# Designing a minibinder for a BAR domain-containing protein

The target is a BAR domain-containing protein from Trichomonas vaginalis.

Target sequence: MLWQIRDKDRRGKVWNEQIRPAMFEMKRAIDALVVLAGKVSEYNAKMNPQCSKCKAAMRKYNYSVKEIERMRNDYADLKKEAEKPAEDKMNMLEFLNKNYPTAEDFLLSDVKKKYKETFGIVKTFDVLTEEIEATKLFRISNIHRTIHVKRL

Starting binder: SLEEVLKMLEELNKKGKIIEKFIDDNKELTIEQIVILIDQPKEAFNDLENILNNYDLDEETMIKVLKVILLIIKVQKKLIKKIKKKLKRMQ

The two are predicted to dock like this:
Amino acid sequence: MLWQIRDKDRRGKVWNEQIRPAMFEMKRAIDALVVLAGKVSEYNAKMNPQCSKCKAAMRKYNYSVKEIERMRNDYADLKKEAEKPAEDKMNMLEFLNKNYPTAEDFLLSDVKKKYKETFGIVKTFDVLTEEIEATKLFRISNIHRTIHVKRL
Amino acid sequence: SLEEVLKMLEELNKKGKIIEKFIDDNKELTIEQIVILIDQPKEAFNDLENILNNYDLDEETMIKVLKVILLIIKVQKKLIKKIKKKLKRMQ
């Protein structure tokens, strides 16, 4: 538990100060390699096809161009994972216990408002209900057209 | 001049091999170290583009340009793989 909490705290700061700059430099380097690949391709059209050393070097280069494309795909995957919402760093149970540590009964509308204030994300009542019930420590009760969250 | 181009290509190749050896000898690089190393070929990219744009290279010189570019690709691939592994461990 404490180890996992420390990793989450480190990840937040390490993300902003180290990971984001690293991803920026990685993208810049990949983009520079793509530009060079285009220039070499232009030059290859001018090279003497009878030069066996030129052919061998160009075959190695052409294979490496495929690796540049793989690096672009890897970057896109990492960017998608890295830009996941902050909600992935605090689950629904942790969120409810932080915001309602002693409350036995509170409004789902208030949960929706606080969730938006905390994560910048708007979830529907249906999605919130699913996630709250999945904690198995809270239940949803509909009282006179008002939806309540009750601690079990 | 061609002489300046050949000297520049030799220096770029030497620098790339030093960086490759450093990466190979240091299996546990920090994210900060990896970022510094990713940035190292910034000037090399500009130099190589200038050479390819502004000079009419013979076959021997063009092979040397390709060898430098291949070394940079090799080094960058190693660095990107390392940072990818570190980022996945943190997620």

Nothing here was measured: every structure and every change in binding is a model's prediction.

## The binder's second and third helices

Q: The first trial changes binder isoleucine 31 to leucine. Ile31, on helix 2, rests against target Gln18. Does the side chain's shape matter here?

A: Computed binding is essentially unchanged, and the starting design stays. Leu31 also lies against Gln18, so this spot seems to accept either isomer.

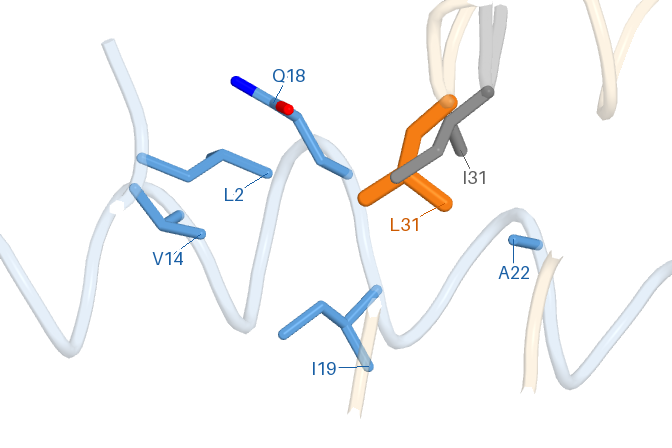
Binder isoleucine 31 to leucine near target Gln18 and Ala22, with the old side chain gray, the new one orange and target residues blue. Only one of the repeated predictions is pictured each time, with dashes for its possible hydrogen bonds; some don't hold up in repeat predictions, and the text doesn't count them.

Q: On helix 3, binder Ile73 sits among target Leu33, Ser64 and Ile68. What follows from the same substitution here, isoleucine 73 to leucine?

A: The modelled interaction gets far weaker, and the substitution is dropped. No reliable placement of the binder emerges. Leucine branches one carbon farther from the backbone than isoleucine, which may matter in a closely fitted site.

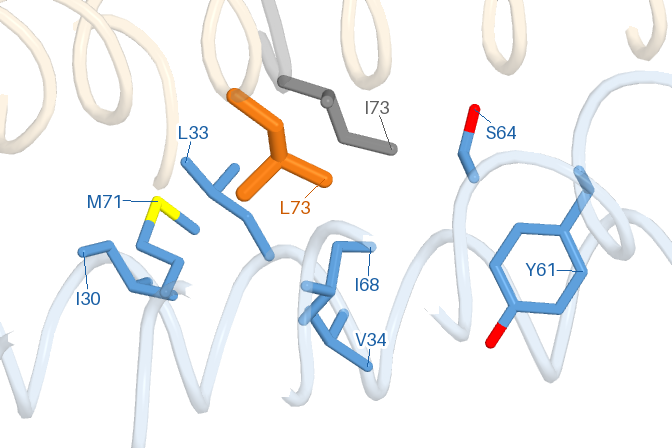
Binder isoleucine 73 to leucine, with target Leu33, Ser64 and Ile68.

Q: Binder Leu48 touches target Leu36, while binder Ile63 meets target Lys53 and Cys54. What if we combine leucine 48 to valine with isoleucine 63 to phenylalanine?

A: Computed binding goes down sharply, so neither is kept. The model cannot settle on a bound arrangement. Valine may fall short of Leu36, or the ring may crowd its neighbours, but this trial cannot separate the two.

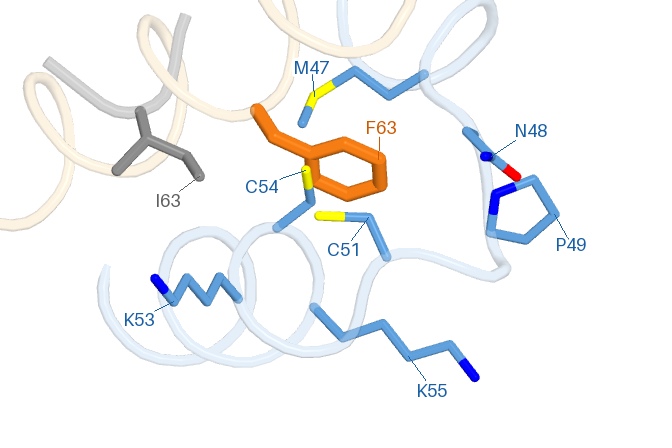
Binder isoleucine 63 to phenylalanine, laid onto the earlier design's pose near target Lys53 and Cys54.

Q: Binder Leu52, late in helix 2, lies against target Lys39 and Tyr43. How does leucine 52 to methionine fare?

A: The modelled interaction gets weaker, and Leu52 stays. Met52 keeps the contact with Lys39 but loses Tyr43. A slender, flexible chain probably covers this patch less well.

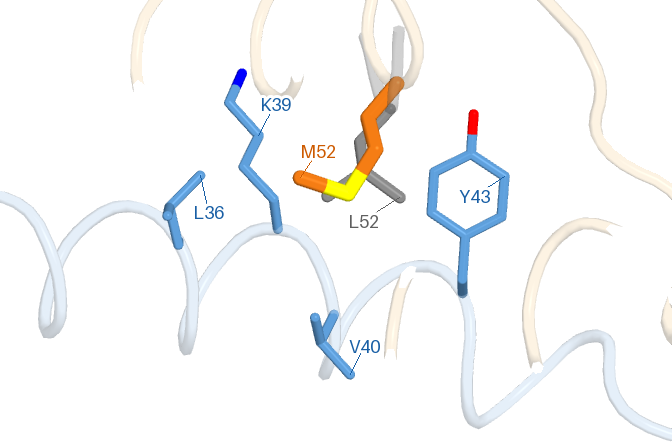
Binder leucine 52 to methionine, beside target Lys39 and Tyr43.

Q: Binder Ile73 meets target Leu33, Ser64 and Ile68, and binder Leu87 meets target Ile19 and Leu78. What do two rings do, isoleucine 73 to tyrosine and leucine 87 to phenylalanine?

A: Computed binding drops a long way, and the starting design remains the best so far. The binder's position is again uncertain. Position 73 has already proved sensitive, so tyrosine is a suspect, though Phe87 could contribute.

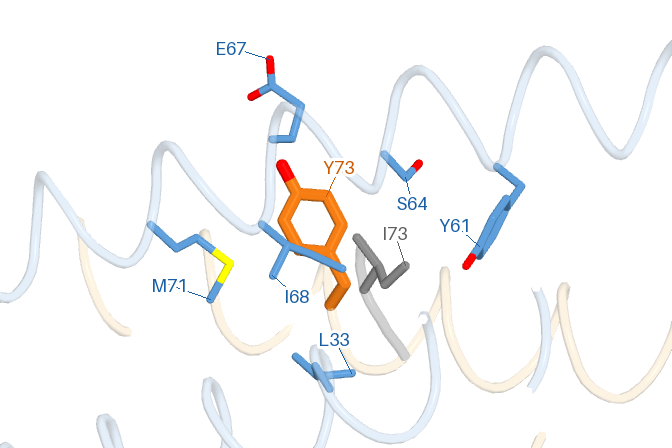
Binder isoleucine 73 to tyrosine, among target Leu33, Ser64 and Ile68.

## Around target Lys60 and Tyr61

Q: Binder Leu70, midway along helix 3, leans on target Lys60 and Tyr61, and binder Ile31 on target Gln18. What comes of leucine 70 to glutamate together with isoleucine 31 to leucine?

A: The modelled interaction gets much stronger, and both substitutions enter the best design so far. Leu31 still touches Gln18. Glu70 keeps both of leucine's contacts and adds a hydrogen bond to the backbone of Tyr61. Since Leu31 alone made little difference, glutamate probably accounts for the gain: its carbon stem can pack while its charged tip suits the polar surroundings.

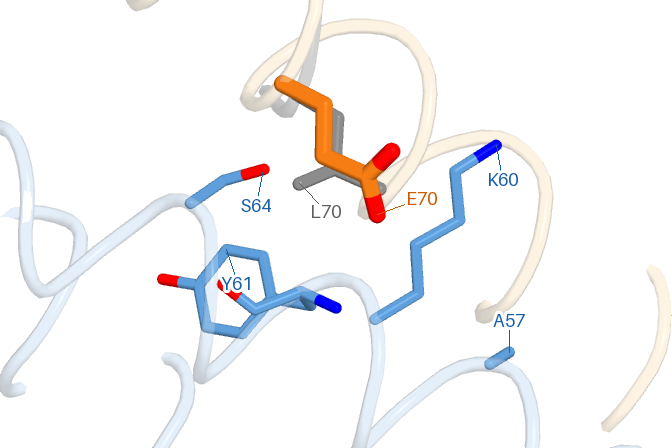
Binder leucine 70 to glutamate, with target Lys60, Tyr61 and Ser64.

Q: Binder Glu70 now packs against target Lys60 and Tyr61 and hydrogen-bonds to the latter's backbone. What happens with one carbon fewer, glutamate 70 to aspartate?

A: Computed binding goes down, so glutamate stays. Asp70 forms a salt bridge with Lys60 and a hydrogen bond to target Ser64, but gives up the packing and the backbone bond. Reach apparently matters as well as charge.

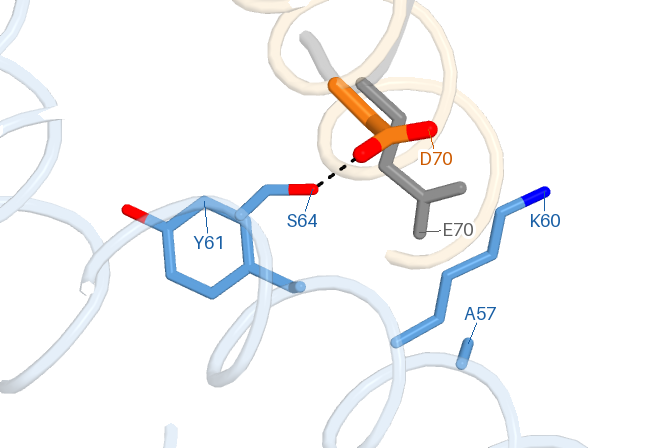
Binder glutamate 70 to aspartate, near target Lys60, Tyr61 and Ser64.

## Along helix 3 and the loop before it

Q: Binder Ile80 nestles against target Met26, Ile30 and Met71. What is the effect of isoleucine 80 to tyrosine?

A: A large fall in computed binding leaves Ile80 in place. The binder shifts, and Tyr80 lands on target Leu33 and Leu36 instead. The original nonpolar site probably has no room for a ring with a hydroxyl group.

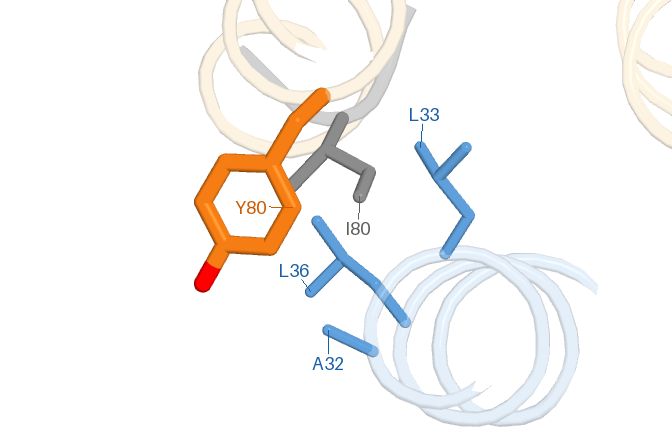
Binder isoleucine 80 to tyrosine, with the old binder laid onto the new pose near target Leu33 and Leu36.

Q: At the start of helix 3, binder Glu59 touches target Cys51 and Cys54. What if we reverse its charge, glutamate 59 to lysine?

A: The modelled interaction gets much weaker, and glutamate is retained. The binder repositions, leaving Lys59 against target Val14, far from its former partners. Repulsion from target Lys53 is plausible, although Glu59 showed no salt bridge, so the contacts do not establish the cause.

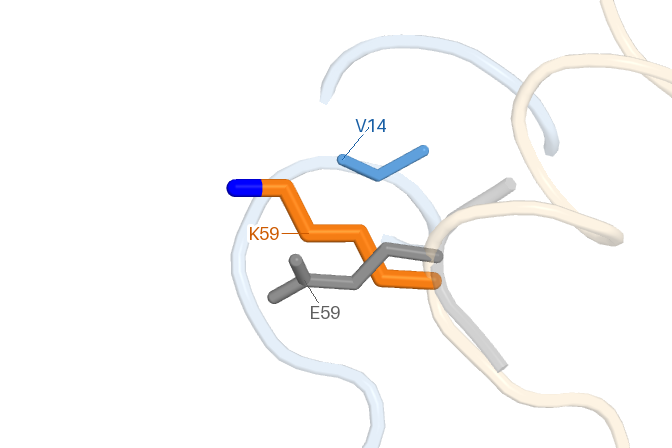
Binder glutamate 59 to lysine, with the old binder laid onto the new pose beside target Val14.

Q: Binder Lys77 forms a salt bridge with target Glu67 but lies near target Arg70, a like charge. Binder Lys84 pairs with target Asp74 and touches Leu78. What about lysine 77 to glutamine plus lysine 84 to arginine?

A: Computed binding goes down, and both lysines stay. Gln77 hydrogen-bonds to Glu67 and touches target Met71. Arg84 keeps Leu78, bonds to the backbone of Asp74 and pairs with target Glu81. The new contacts may not repay the loss of the two original salt bridges, but neither substitution can be blamed alone.

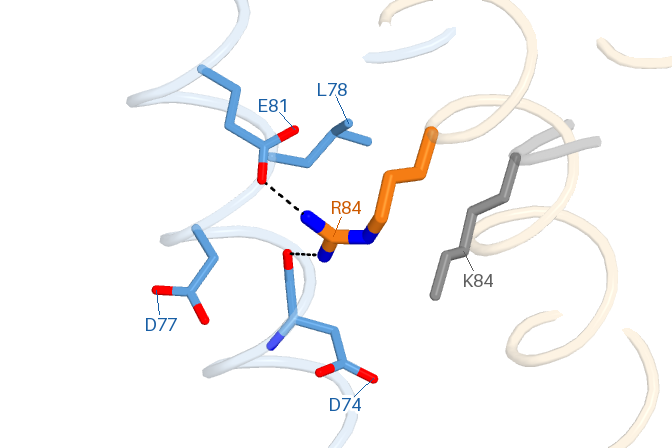
Binder lysine 84 to arginine, with target Asp74, Leu78 and Glu81.

Q: Binder Asp56, in the loop, only grazes target Tyr43, whereas binder Leu66 sits among target Val40, Ala57, Met58 and Tyr61. How does aspartate 56 to serine with leucine 66 to isoleucine turn out?

A: The pair makes the modelled interaction weaker and is set aside. Ser56 has no lasting contact with the target, and Ile66 loses Ala57 while keeping the other three. Poorer packing at 66 could explain this, as could a change in the loop.

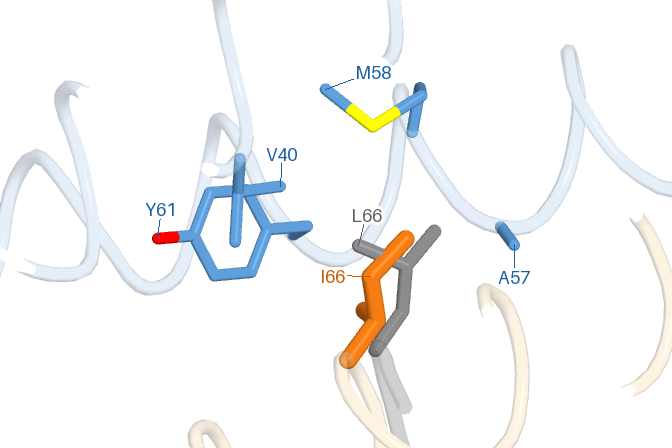
Binder leucine 66 to isoleucine, among target Val40, Ala57, Met58 and Tyr61.

Q: Near the end of helix 3, binder Leu87 contacts target Ile19 and Leu78. What does leucine 87 to isoleucine do?

A: Computed binding goes up, and Ile87 joins the best design so far. It keeps both partners and adds target Met23, while other contacts rearrange, including the loss of binder Asn53's hydrogen bond to target Lys39. Branching closer to the backbone seems to fit this nonpolar patch better.

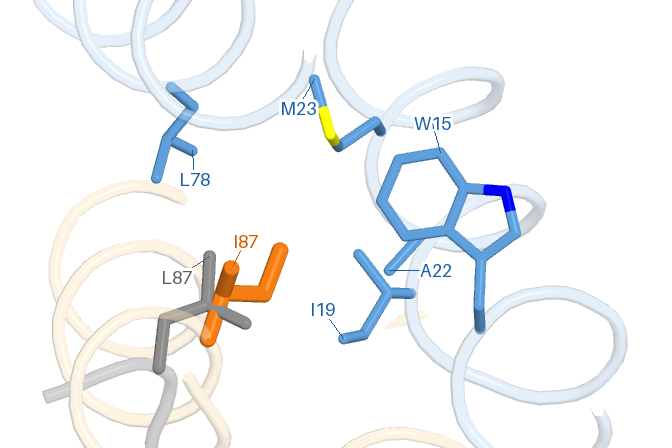
Binder leucine 87 to isoleucine, with target Ile19, Met23 and Leu78.

## Helix 2 and its neighbours on helix 3

Q: Binder Val35 touches target Ala22 and Glu25, and binder Leu52 now touches target Lys39, Val40 and Tyr43. What if both grow, valine 35 to isoleucine and leucine 52 to phenylalanine?

A: The modelled interaction holds about level, so neither is adopted. Both keep their partners, with Ile35 adding target Pro21 and Phe52 adding target Leu36. There seems to be room here, but more contact need not improve the prediction.

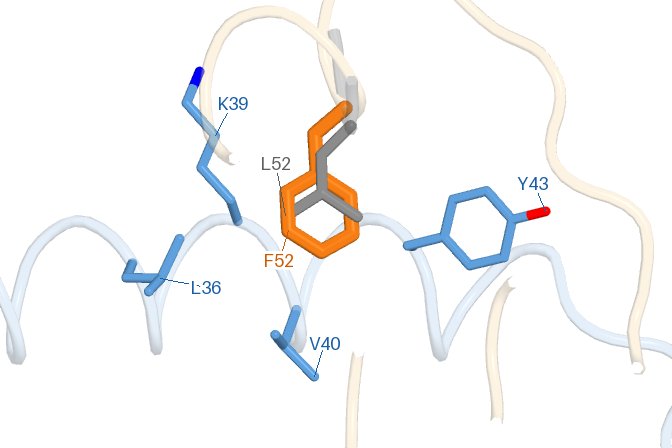
Binder leucine 52 to phenylalanine, with the old binder laid onto the new pose near target Leu36, Lys39, Val40 and Tyr43.

Q: Binder Phe45 covers target Ala32, Leu33 and Leu36, and binder Ile63 now meets target Lys53 and Ala57. What results from phenylalanine 45 to methionine with isoleucine 63 to leucine?

A: Computed binding goes down steeply, and both are discarded. Met45 touches the same three residues, while Leu63 trades Lys53 for target Ala56. Losing a broad, rigid ring may be costly, or position 63 may need isoleucine's shape. These modest contact changes do not explain so large a fall.

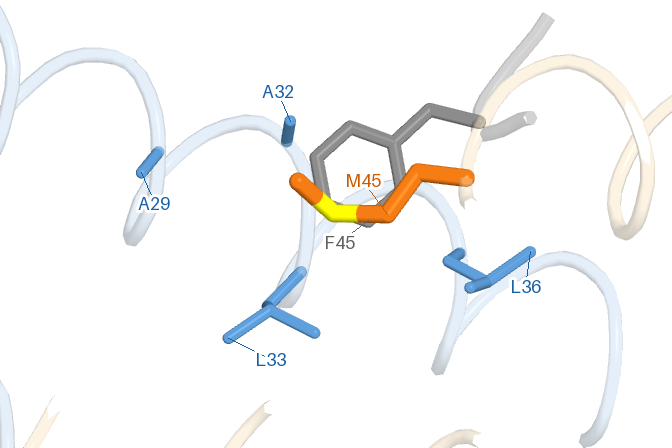
Binder phenylalanine 45 to methionine, with target Ala32, Leu33 and Leu36.

Q: Binder Leu52 lies on target Lys39, Val40 and Tyr43, and binder Leu66 on target Ala57, Met58 and Tyr61. Where does leucine 52 to phenylalanine with leucine 66 to lysine lead?

A: The modelled interaction gets weaker, and both leucines stay. The binder moves: Phe52 now meets target Trp15, Ile19 and Met23, while Lys66 touches Ile19 and hydrogen-bonds to target Gln18. A charge in Leu66's largely nonpolar site would be costly, which may explain the move.

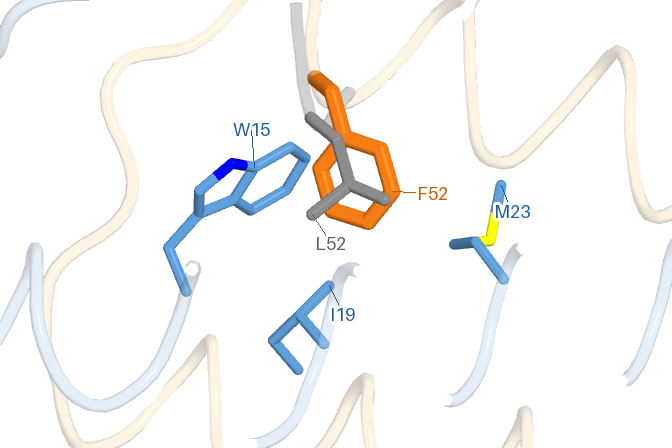
Binder leucine 52 to phenylalanine, with the old binder laid onto the new pose near target Trp15, Ile19 and Met23.

Q: Starting again from binder Leu52 against target Lys39, Val40 and Tyr43, what does leucine 52 to phenylalanine do alone?

A: Computed binding barely moves, and the best design so far stands. Phe52 keeps all three partners, including the Tyr43 that methionine lost. Since the ring is tolerated, Lys66 probably caused the previous trial's decline.

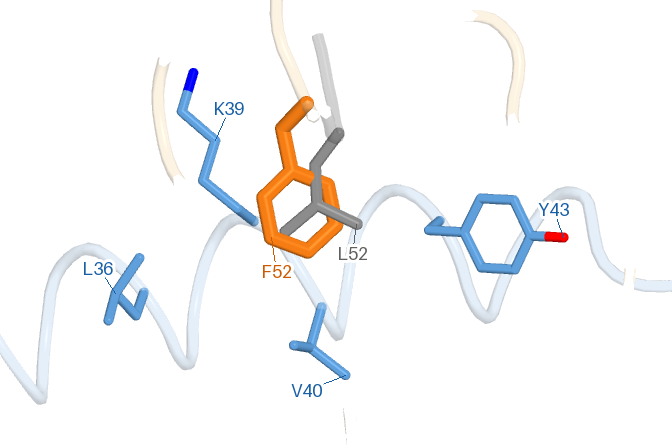
Binder leucine 52 to phenylalanine, beside target Lys39, Val40 and Tyr43.

## The whole interface

The best design overall carries isoleucine 31 to leucine, leucine 70 to glutamate and leucine 87 to isoleucine. Its computed binding is far above that of the starting design, and its interface is predicted with confidence.

Final binder: SLEEVLKMLEELNKKGKIIEKFIDDNKELTLEQIVILIDQPKEAFNDLENILNNYDLDEETMIKVLKVIELIIKVQKKLIKKIKKKIKRMQ

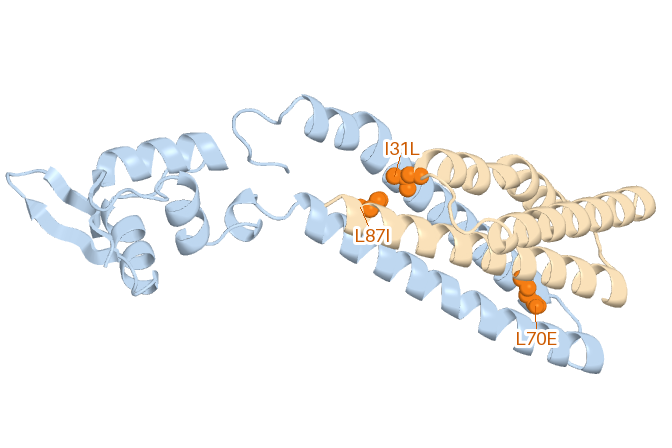
The whole final complex, with the target pale blue, the binder pale orange and the side chains that differ from the start as orange spheres.

The predictions favor a closely fitted nonpolar stripe along binder helix 3. That means isoleucine at 73 against target Leu33 and Ile68, at 80 against Met26, Ile30 and Met71, and at 87 against Ile19, Met23 and Leu78. Binder Leu66, Ile63, Phe45 and Leu48 also appear worth keeping, although each was changed only alongside another residue.

Among the binder's polar positions, the predictions favor glutamate at 70, long enough to lie along target Lys60 and Tyr61, and glutamate over lysine at 59. With less certainty, they favor lysines at 77 and 84, facing target Glu67 and Asp74.

Helix 2 offers some freedom: binder position 31 takes isoleucine or leucine, 35 seems to take valine or isoleucine, and 52 takes leucine or phenylalanine, though methionine does worse. The predictions argue against a tyrosine at 80, and probably against a ring at 73 or a charge at 66. They also caution against treating leucine and isoleucine as interchangeable, because that swap lowers computed binding sharply at 73, raises it at 87 and leaves it level at 31.